Biochemist: The target is an FeS cluster biogenesis domain-containing protein from Paenibacillus.

Target sequence: MNIQLTPLAKERLNTSLGVRPGYVKLFYDTEGCGCDGITVLLIINEPDSGDIKVEAGLIPLLINPQQEIYYEEFMRLDADPNYPSFKLSSNSMVYSTNVKIRDIR

Starting antibody Fv: VH: EVQLVESGGGLVQPGGSLRLSCAASGFTFSKIFMNWVRQAPGKGLEWVGQIKSKRMGGTTHYAESVKGRFTISRDDSKNSLYLQMNSLKTEDTAVYYCARVDGDTYGGLAYWGQGTTVTVSS VL: DIVMTQTPLSLSVTPGQPASISCKSSQSLKEFSGQWLLNWVLQKPGQSPQRLIYEASSRDSGVPDRFSGSGSGTDFTLKISRVEAEDVGVYYCMQYSDGYTFGQGTKLEIK

In silico complex, binder last:
């Protein structure tokens, strides 16, 4: 799985990571939304058991491999220039226009 | 643009039946849990029930006040939500709203229709 | 079942003055990253309900910054820093941690 980050998305992720050690995790939550699931970006201290690295340039990005089925091999993550949210898409569809990043360290 | 349009409200006698519809557009209806919420005249909002997406089992949940009398269903091919109301009581008199969850974040009930009025009186 | 209790049930406010509405749940709500599963909903006269606040403190698109939500656990507050005439209506809190339960509503009127 590969995620192309726009320059603004990369800047926003680095800002959220800050100077503390951490990882960005692409998390698909099927329990909390009252729907099939939502995508959230988490900042975590340590990889969860079984997490794998996603190709996202220099960003330390993780996914649970069991959740890769919700996405495509090539994804794009854009940052909103005016709001603290991201758009997750592929060439074929938009997955979400309001992905939030949440620091849970 | 997300739109929810309720229809099928009307006047019915106690013990009667009525079927409400909600036409949805502007989103992937099949992925979203759908809700009915009602409001009796001069009263507050009351959640009636929910139907999950087919992928999440298509199961329904109801407020205690309507269990056994009301049935929620959905038709994903028609982007439509339904409320079958049986054994109607005067206390079921209300405006009925369909409402969808956010779907993009932990946002609760994000979108509401304009409502359809049900009057149960003899 | 989670019971939501709003206070006050009615407010009469001079334009430009602040307003505060309390919402208490009978048990702790679920949260994610400090964001509690609570809506604030406004129903203006003659209109359908509309979401103002989600996750207890996040404003919906187009909601003025004079509206702010706060709280945690069982205790939540909606504040309006300067009430305007367009703010008239009934305000509901709603938990979505376990099913959906509304508070009784708080009617806001202009004095």
């Amino acid at each position: 799985m590969n995620i192309q980050l726009t320059p603004l998305a990369k800047e926003r992720l680095n800002t959220s990571l800050g100077v503390r050690p951490g990882y960005v995790k692409l998390f698909y939550d099927t329990e909390g939304c009252g729907c099939d699931g939502i995508t959230v970006l988490l900042i975590i201290n340590e990889p969860d058991s079984g997490d794998i690295k996603v190709e996202a340039g220099l960003i330390p990005l993780l996914i649970n491999p069991q959740q890769e089925i919700y996405y495509e091999e090539f994804m794009r993550l854009d940052a909103d220039p005016n709001y603290p949210s991201f758009k997750l898409s592929s060439n074929s569809m938009v997955y979400s226009t309001n992905v939030k990043i949440r620091d849970i360290r | 643009e997300v739109q929810l349009v309720e229809s099928g409200g009307g006047l019915v006698q106690p013990g009667g039946s009525l079927r409400l519809s909600c036409a949805a557009s502007g989103f992937t209806f099949s992925k979203i849990f759908m809700n009915w919420v009602r409001q009796a005249p001069g009263k507050g909002l009351e959640w009636v029930g929910q139907i999950k997406s087919k992928r999440m089992g298509g199961t329904t949940h109801y407020a205690e006040s309507v269990k056994g009398r009301f049935t929620i269903s959905r038709d994903d091919s028609k982007n439509s939500l339904y409320l079958q109301m049986n054994s109607l009581k005067t206390e079921d008199t209300a405006v009925y709203y369909c409402a969808r969850v956010d779907g993009d974040t932990y946002g609760g009930l994000a979108y509401w229709g304009q409502g359809t009025t049900v009057t149960v009186s003899s | 079942d989670i019971v939501m209790t709003q206070t006050p049930l009615s407010l009469s406010v001079t334009p430009g003055q602040p307003a505060s509405i309390s919402c208490k749940s009978s048990q702790s709500l679920k949260e994610f990253s400090g964001q509690w599963l609570l809506n604030w909903v406004l129903q203006k006269p003659g209109q359908s309900p509309q979401r103002l606040i989600y996750e207890a403190s996040s404003r919906d698109s187009g909601v003025p910054d004079r509206f702010s939500g706060s709280g945690s656990g069982t205790d939540f507050t909606l504040k309006i820093s300067r009430v305007e005439a367009e703010d008239v209506g009934v305000y509901y809190c709603m938990q979505y941690s376990d099913g959906y339960t509304f508070g009784q509503g708080t009617k806001l009127e202009i004095k």

Structural biologist: All structures and binding outcomes here are predicted, not measured.

Biochemist: Numbering sequentially along each chain, what does VH Y106I do in CDR-H3?

Structural biologist: The starting Fv has no reliable pose, so the tyrosine's partners are unknown. Isoleucine is expected to reduce affinity, and the pose remains uncertain.

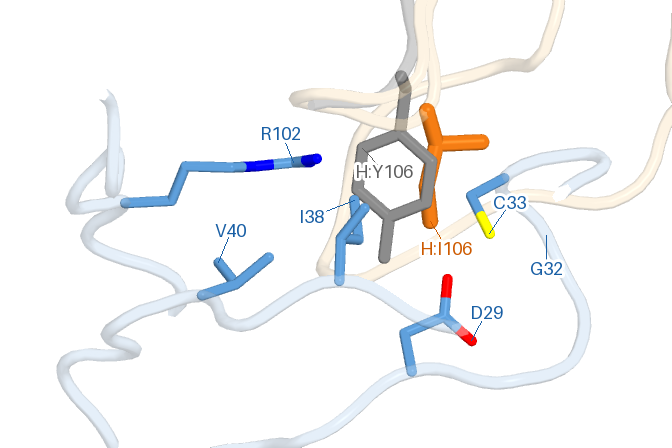
VH Y106I, with the old side chain in gray, the new in orange, and target D29, G32, C33, I38, V40 and R102 in blue. These views use one predicted model apiece and draw its polar contacts as dashes; a bond that most other predictions lack is treated as absent in the text.

Biochemist: What about adding a ring next door, with VH T105Y?

Structural biologist: The threonine's contacts are equally unclear. This is a predicted loss, with no dependable placement to explain it.

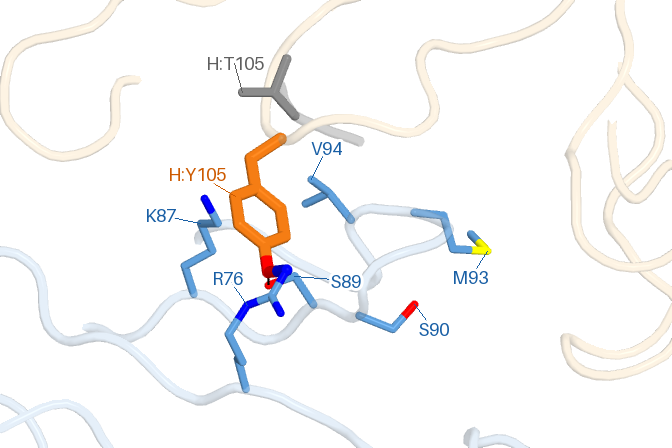
VH T105Y, with the parent overlaid on the new pose and target R76, K87, S89, S90, M93 and V94.

Biochemist: And VH D104L, replacing an acid in that loop with a hydrophobic residue?

Structural biologist: I cannot assign the aspartate a partner. The modelled interface deteriorates, and the leucine cannot be placed either.

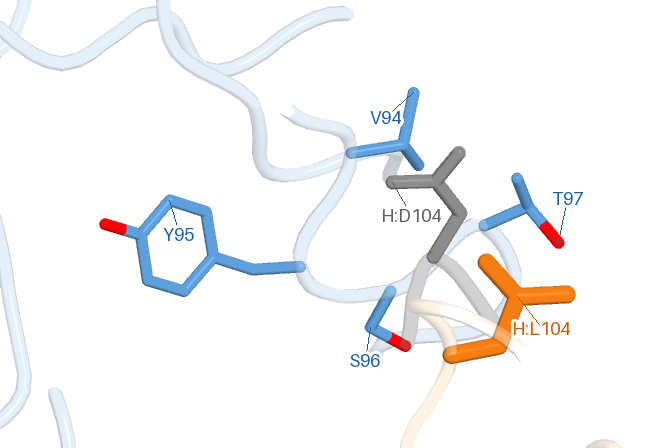
VH D104L and target V94 through T97, with the parent superimposed on the new pose.

Biochemist: How does VH F33S fare in CDR-H1?

Structural biologist: What the phenylalanine touches is unresolved. Shrinking it to a polar serine is expected to reduce affinity, for no clear structural reason.

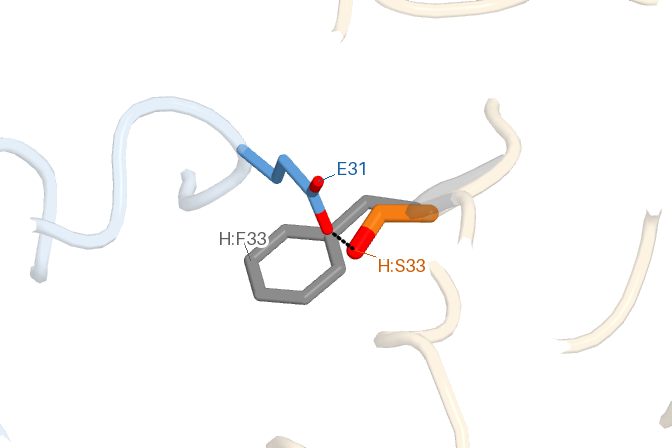
VH F33S and target E31, with the parent laid over the new pose.

Biochemist: Suppose CDR-H3 takes a positive charge, with VH Y106R?

Structural biologist: Starting from the same unplaced tyrosine, arginine gives a predicted loss. The Fv still has no convincing pose.

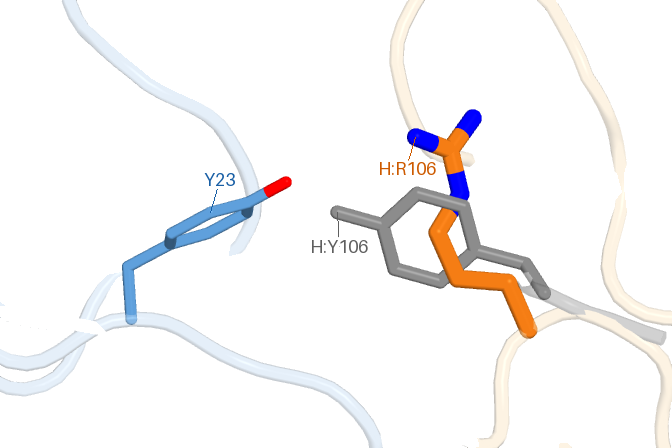
VH Y106R and target Y23, with the parent aligned to the new pose.

Biochemist: And VH Y106L?

Structural biologist: The modelled interface deteriorates, again without trustworthy contacts before or after. Taken with isoleucine, this suggests hydrophobicity alone cannot replace the tyrosine.

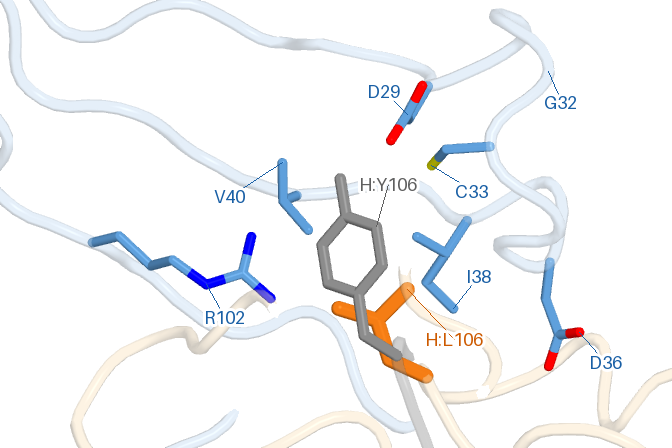
VH Y106L with target D29, G32, C33, D36, I38, V40 and R102.

Biochemist: What if that side chain is trimmed, with VH Y106A?

Structural biologist: That is also a predicted loss, with neither pose settled. Small, aliphatic and cationic replacements all fall short, so the ring or its hydroxyl may matter.

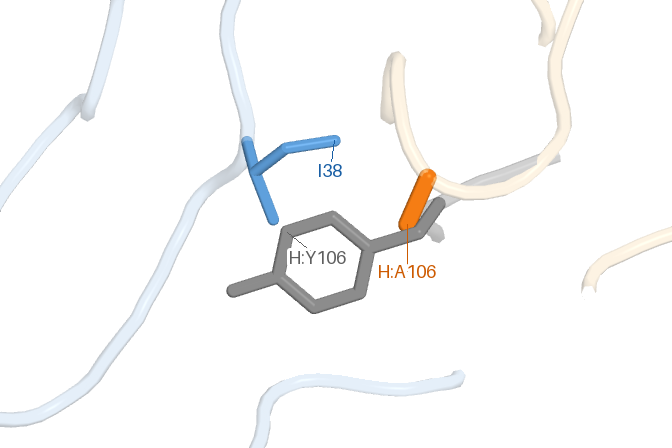
VH Y106A and target I38, with the parent overlaid on the new pose.

Biochemist: What does reversing a charge with VH D104R do?

Structural biologist: The aspartate's partners remain unknown, and arginine is expected to reduce affinity. No reliable pose emerges. Both replacements here add bulk and remove the acid, and either could be responsible.

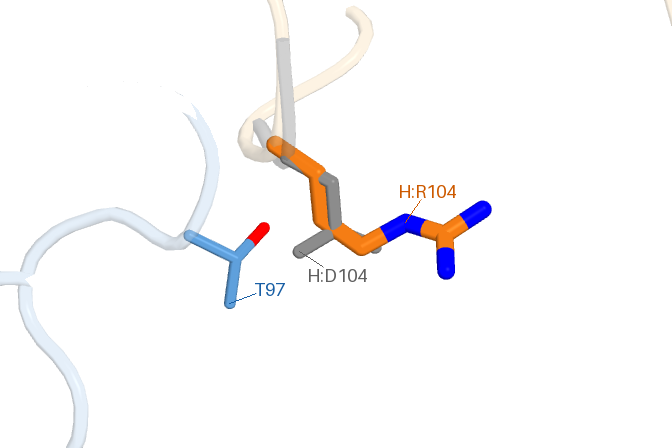
VH D104R and target T97, with the parent superimposed on the new pose.

Biochemist: How about VH M56R in CDR-H2?

Structural biologist: The methionine has no assignable contacts. Arginine brings a large predicted gain, and this design becomes the parent. There is now a credible pose, in which VH R56 lies against target T30 and D36 and hydrogen-bonds to the latter's backbone. A long, cationic donor probably suits this acidic loop and helps anchor the Fv.

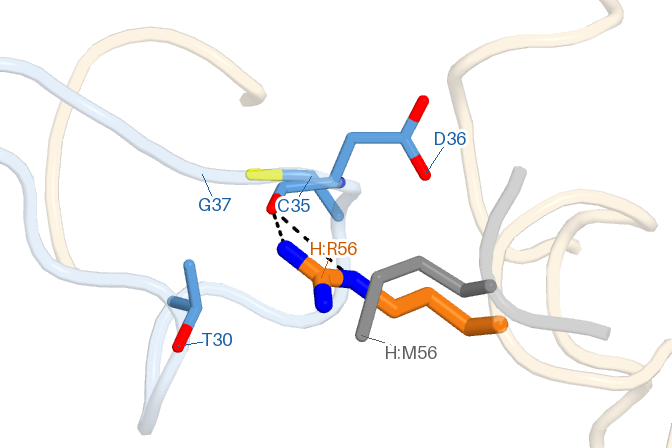
VH M56R with target T30, C35, D36 and G37.

Biochemist: On that parent, what happens with VH F33L?

Structural biologist: The phenylalanine rests against target G34 and C35, sharing a backbone-to-backbone hydrogen bond with the glycine. With leucine, the modelled interface deteriorates sharply and the pose becomes unreliable. Leucine has the same backbone groups, so the flat ring may be what seats this glycine-rich target loop. That would also fit the serine result.

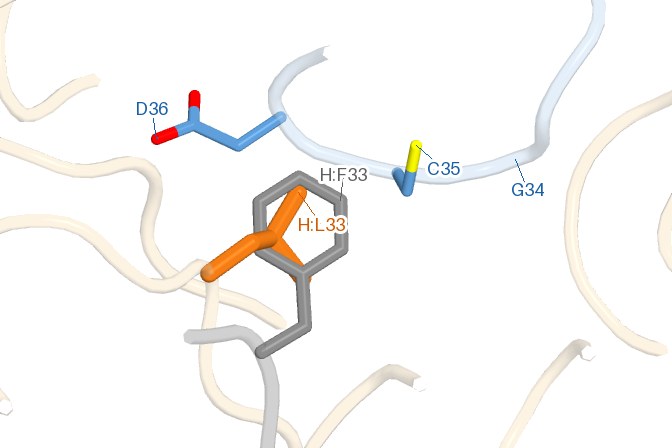
VH F33L with target G34, C35 and D36.

Biochemist: Turning to CDR-L2, what about VL Y54T?

Structural biologist: The tyrosine has no persistent target contact in this parent, yet the substitution is a predicted loss. Threonine finds no lasting partner either. Elsewhere, VH Y106 and VL S33 take over from VL Q35 against target R102, but these shifts do not explain the outcome.

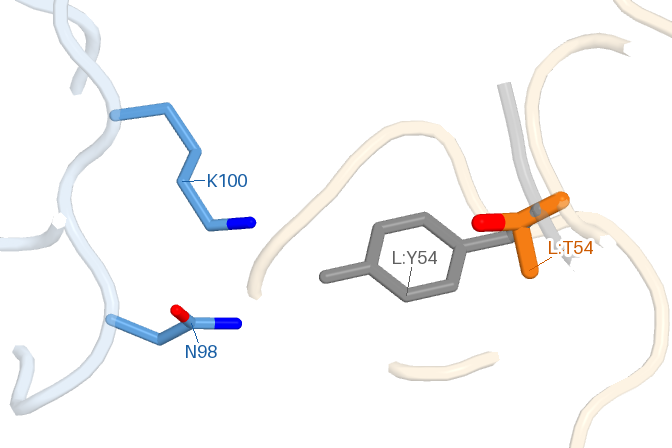
VL Y54T with target N98 and K100.

Biochemist: And VL F32K in CDR-L1?

Structural biologist: The phenylalanine leans on target E31 and G32. Lysine is expected to enhance affinity and is carried forward alongside VH R56. It forms a salt bridge with target D29 and a hydrogen bond to the backbone of target E31, so an amine likely complements this acidic stretch better than a ring. VH V101 also meets target C33, while VH Y106 and VL S33 replace VL Q35 in packing against target R102.

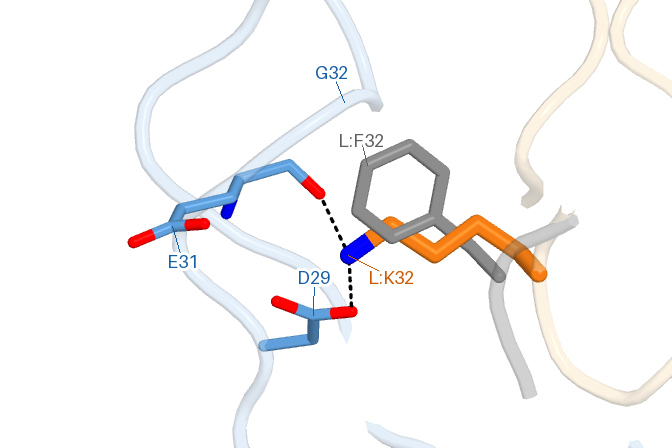
VL F32K with target D29, E31 and G32.

Biochemist: What does VL Q35D do in the same loop?

Structural biologist: The glutamine now only grazes target R102. Aspartate causes a large predicted loss, and the Fv can no longer be placed with confidence. So marginal a contact does not account for that. Perhaps the shorter, charged side chain disturbs CDR-L1, despite the arginine nearby.

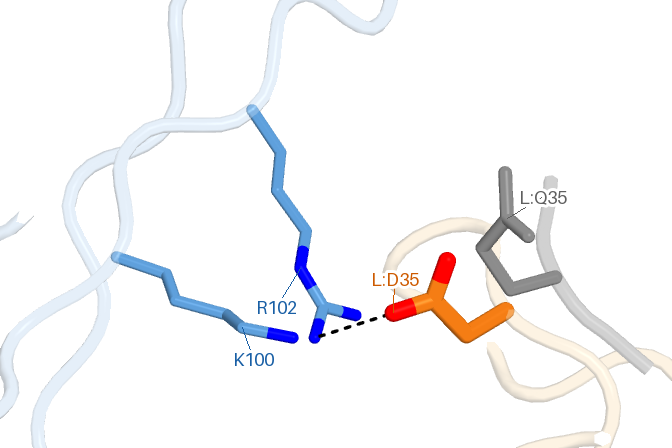
VL Q35D with target K100 and R102.

Biochemist: And VL S33Y, also in CDR-L1?

Structural biologist: The serine sits against target R102. The modelled interface improves with tyrosine, making this the new parent. The tyrosine keeps that contact and reaches target L42 and I104, probably covering hydrophobic surface beyond serine's reach.

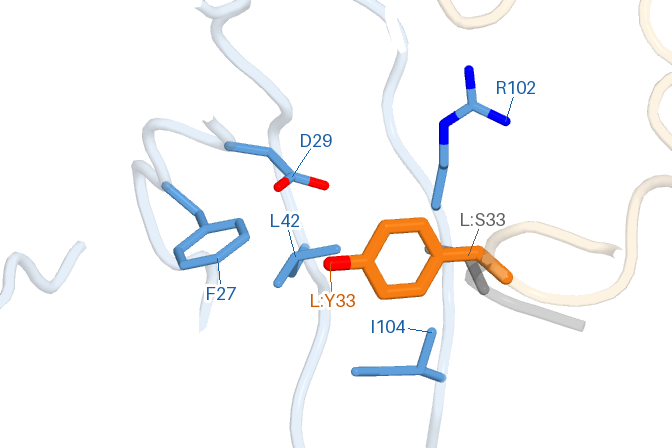
VL S33Y with target F27, D29, L42, R102 and I104.

Biochemist: What about VL E55L in CDR-L2?

Structural biologist: The glutamate forms a salt bridge with R102, on a target strand. Leucine is expected to reduce affinity greatly. It merely brushes the arginine, which gains a hydrogen bond from VL Q35. Hydrogen bonds disappear between VH D104 and target S96, VL K32 and the target E31 backbone, and VL Y54 and target K100. The salt bridge therefore seems to help align the wider interface.

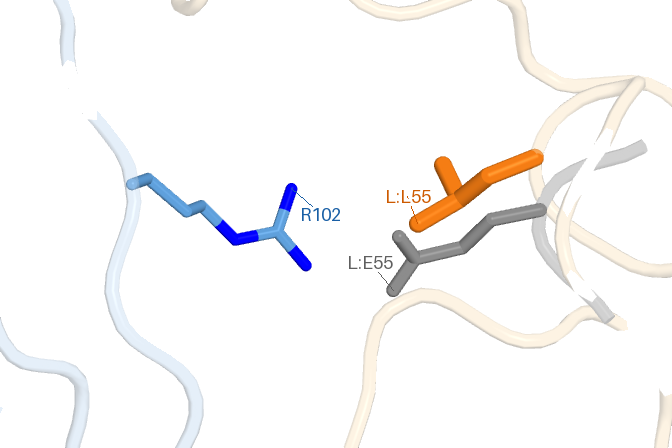
VL E55L with target R102.

Biochemist: Which design ranks best overall?

Structural biologist: The one carrying VH M56R + VL F32K + VL S33Y. It shows a large predicted gain over the start, although confidence in its modelled interface is only moderate.

Its sequence: VH: EVQLVESGGGLVQPGGSLRLSCAASGFTFSKIFMNWVRQAPGKGLEWVGQIKSKRRGGTTHYAESVKGRFTISRDDSKNSLYLQMNSLKTEDTAVYYCARVDGDTYGGLAYWGQGTTVTVSS VL: DIVMTQTPLSLSVTPGQPASISCKSSQSLKEKYGQWLLNWVLQKPGQSPQRLIYEASSRDSGVPDRFSGSGSGTDFTLKISRVEAEDVGVYYCMQYSDGYTFGQGTKLEIK

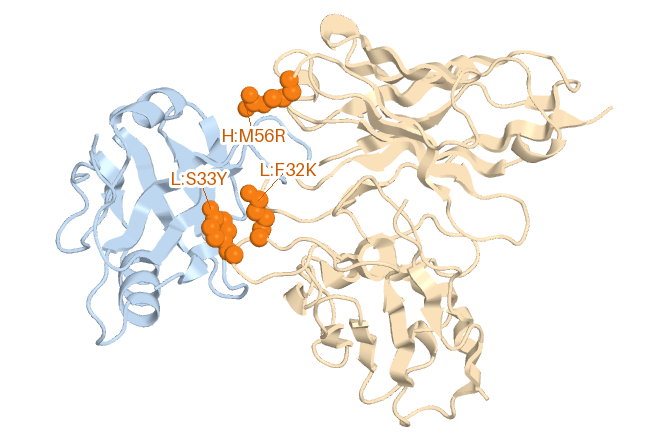
The whole final complex, with the target in pale blue, the Fv in pale orange and side chains that differ from the start as orange spheres.

Biochemist: So what does this target want from a binder?

Structural biologist: Along the target's acidic, glycine-rich stretch from D29 to D36, the predictions favor cationic hydrogen-bond donors and aromatic rings. Arginine at VH 56 and lysine at VL 32 engage its two ends, with VH K31, S53 and R55 also gathered around target D36. VH F33 covers target G34 and C35. In the final model, VH Y106 hydrogen-bonds to target D29 and nestles among target G32, C33, I38, V40 and R102.

Around target R102, they favor an acid at VL 55 for the salt bridge and a tyrosine at VL 33 to reach the neighboring hydrophobic residues. They also favor keeping VL Y54, which in the final model hydrogen-bonds to target Y83 and K100, along with VH D104, bonded to target S96, and VH T105, beside target K100.

The predictions argue most strongly against leucine at VH 33 or VL 55 and aspartate at VL 35. They also discourage the substitutions tried at VH 104 to 106, though those comparisons are less certain because neither parent nor variant had a reliable pose.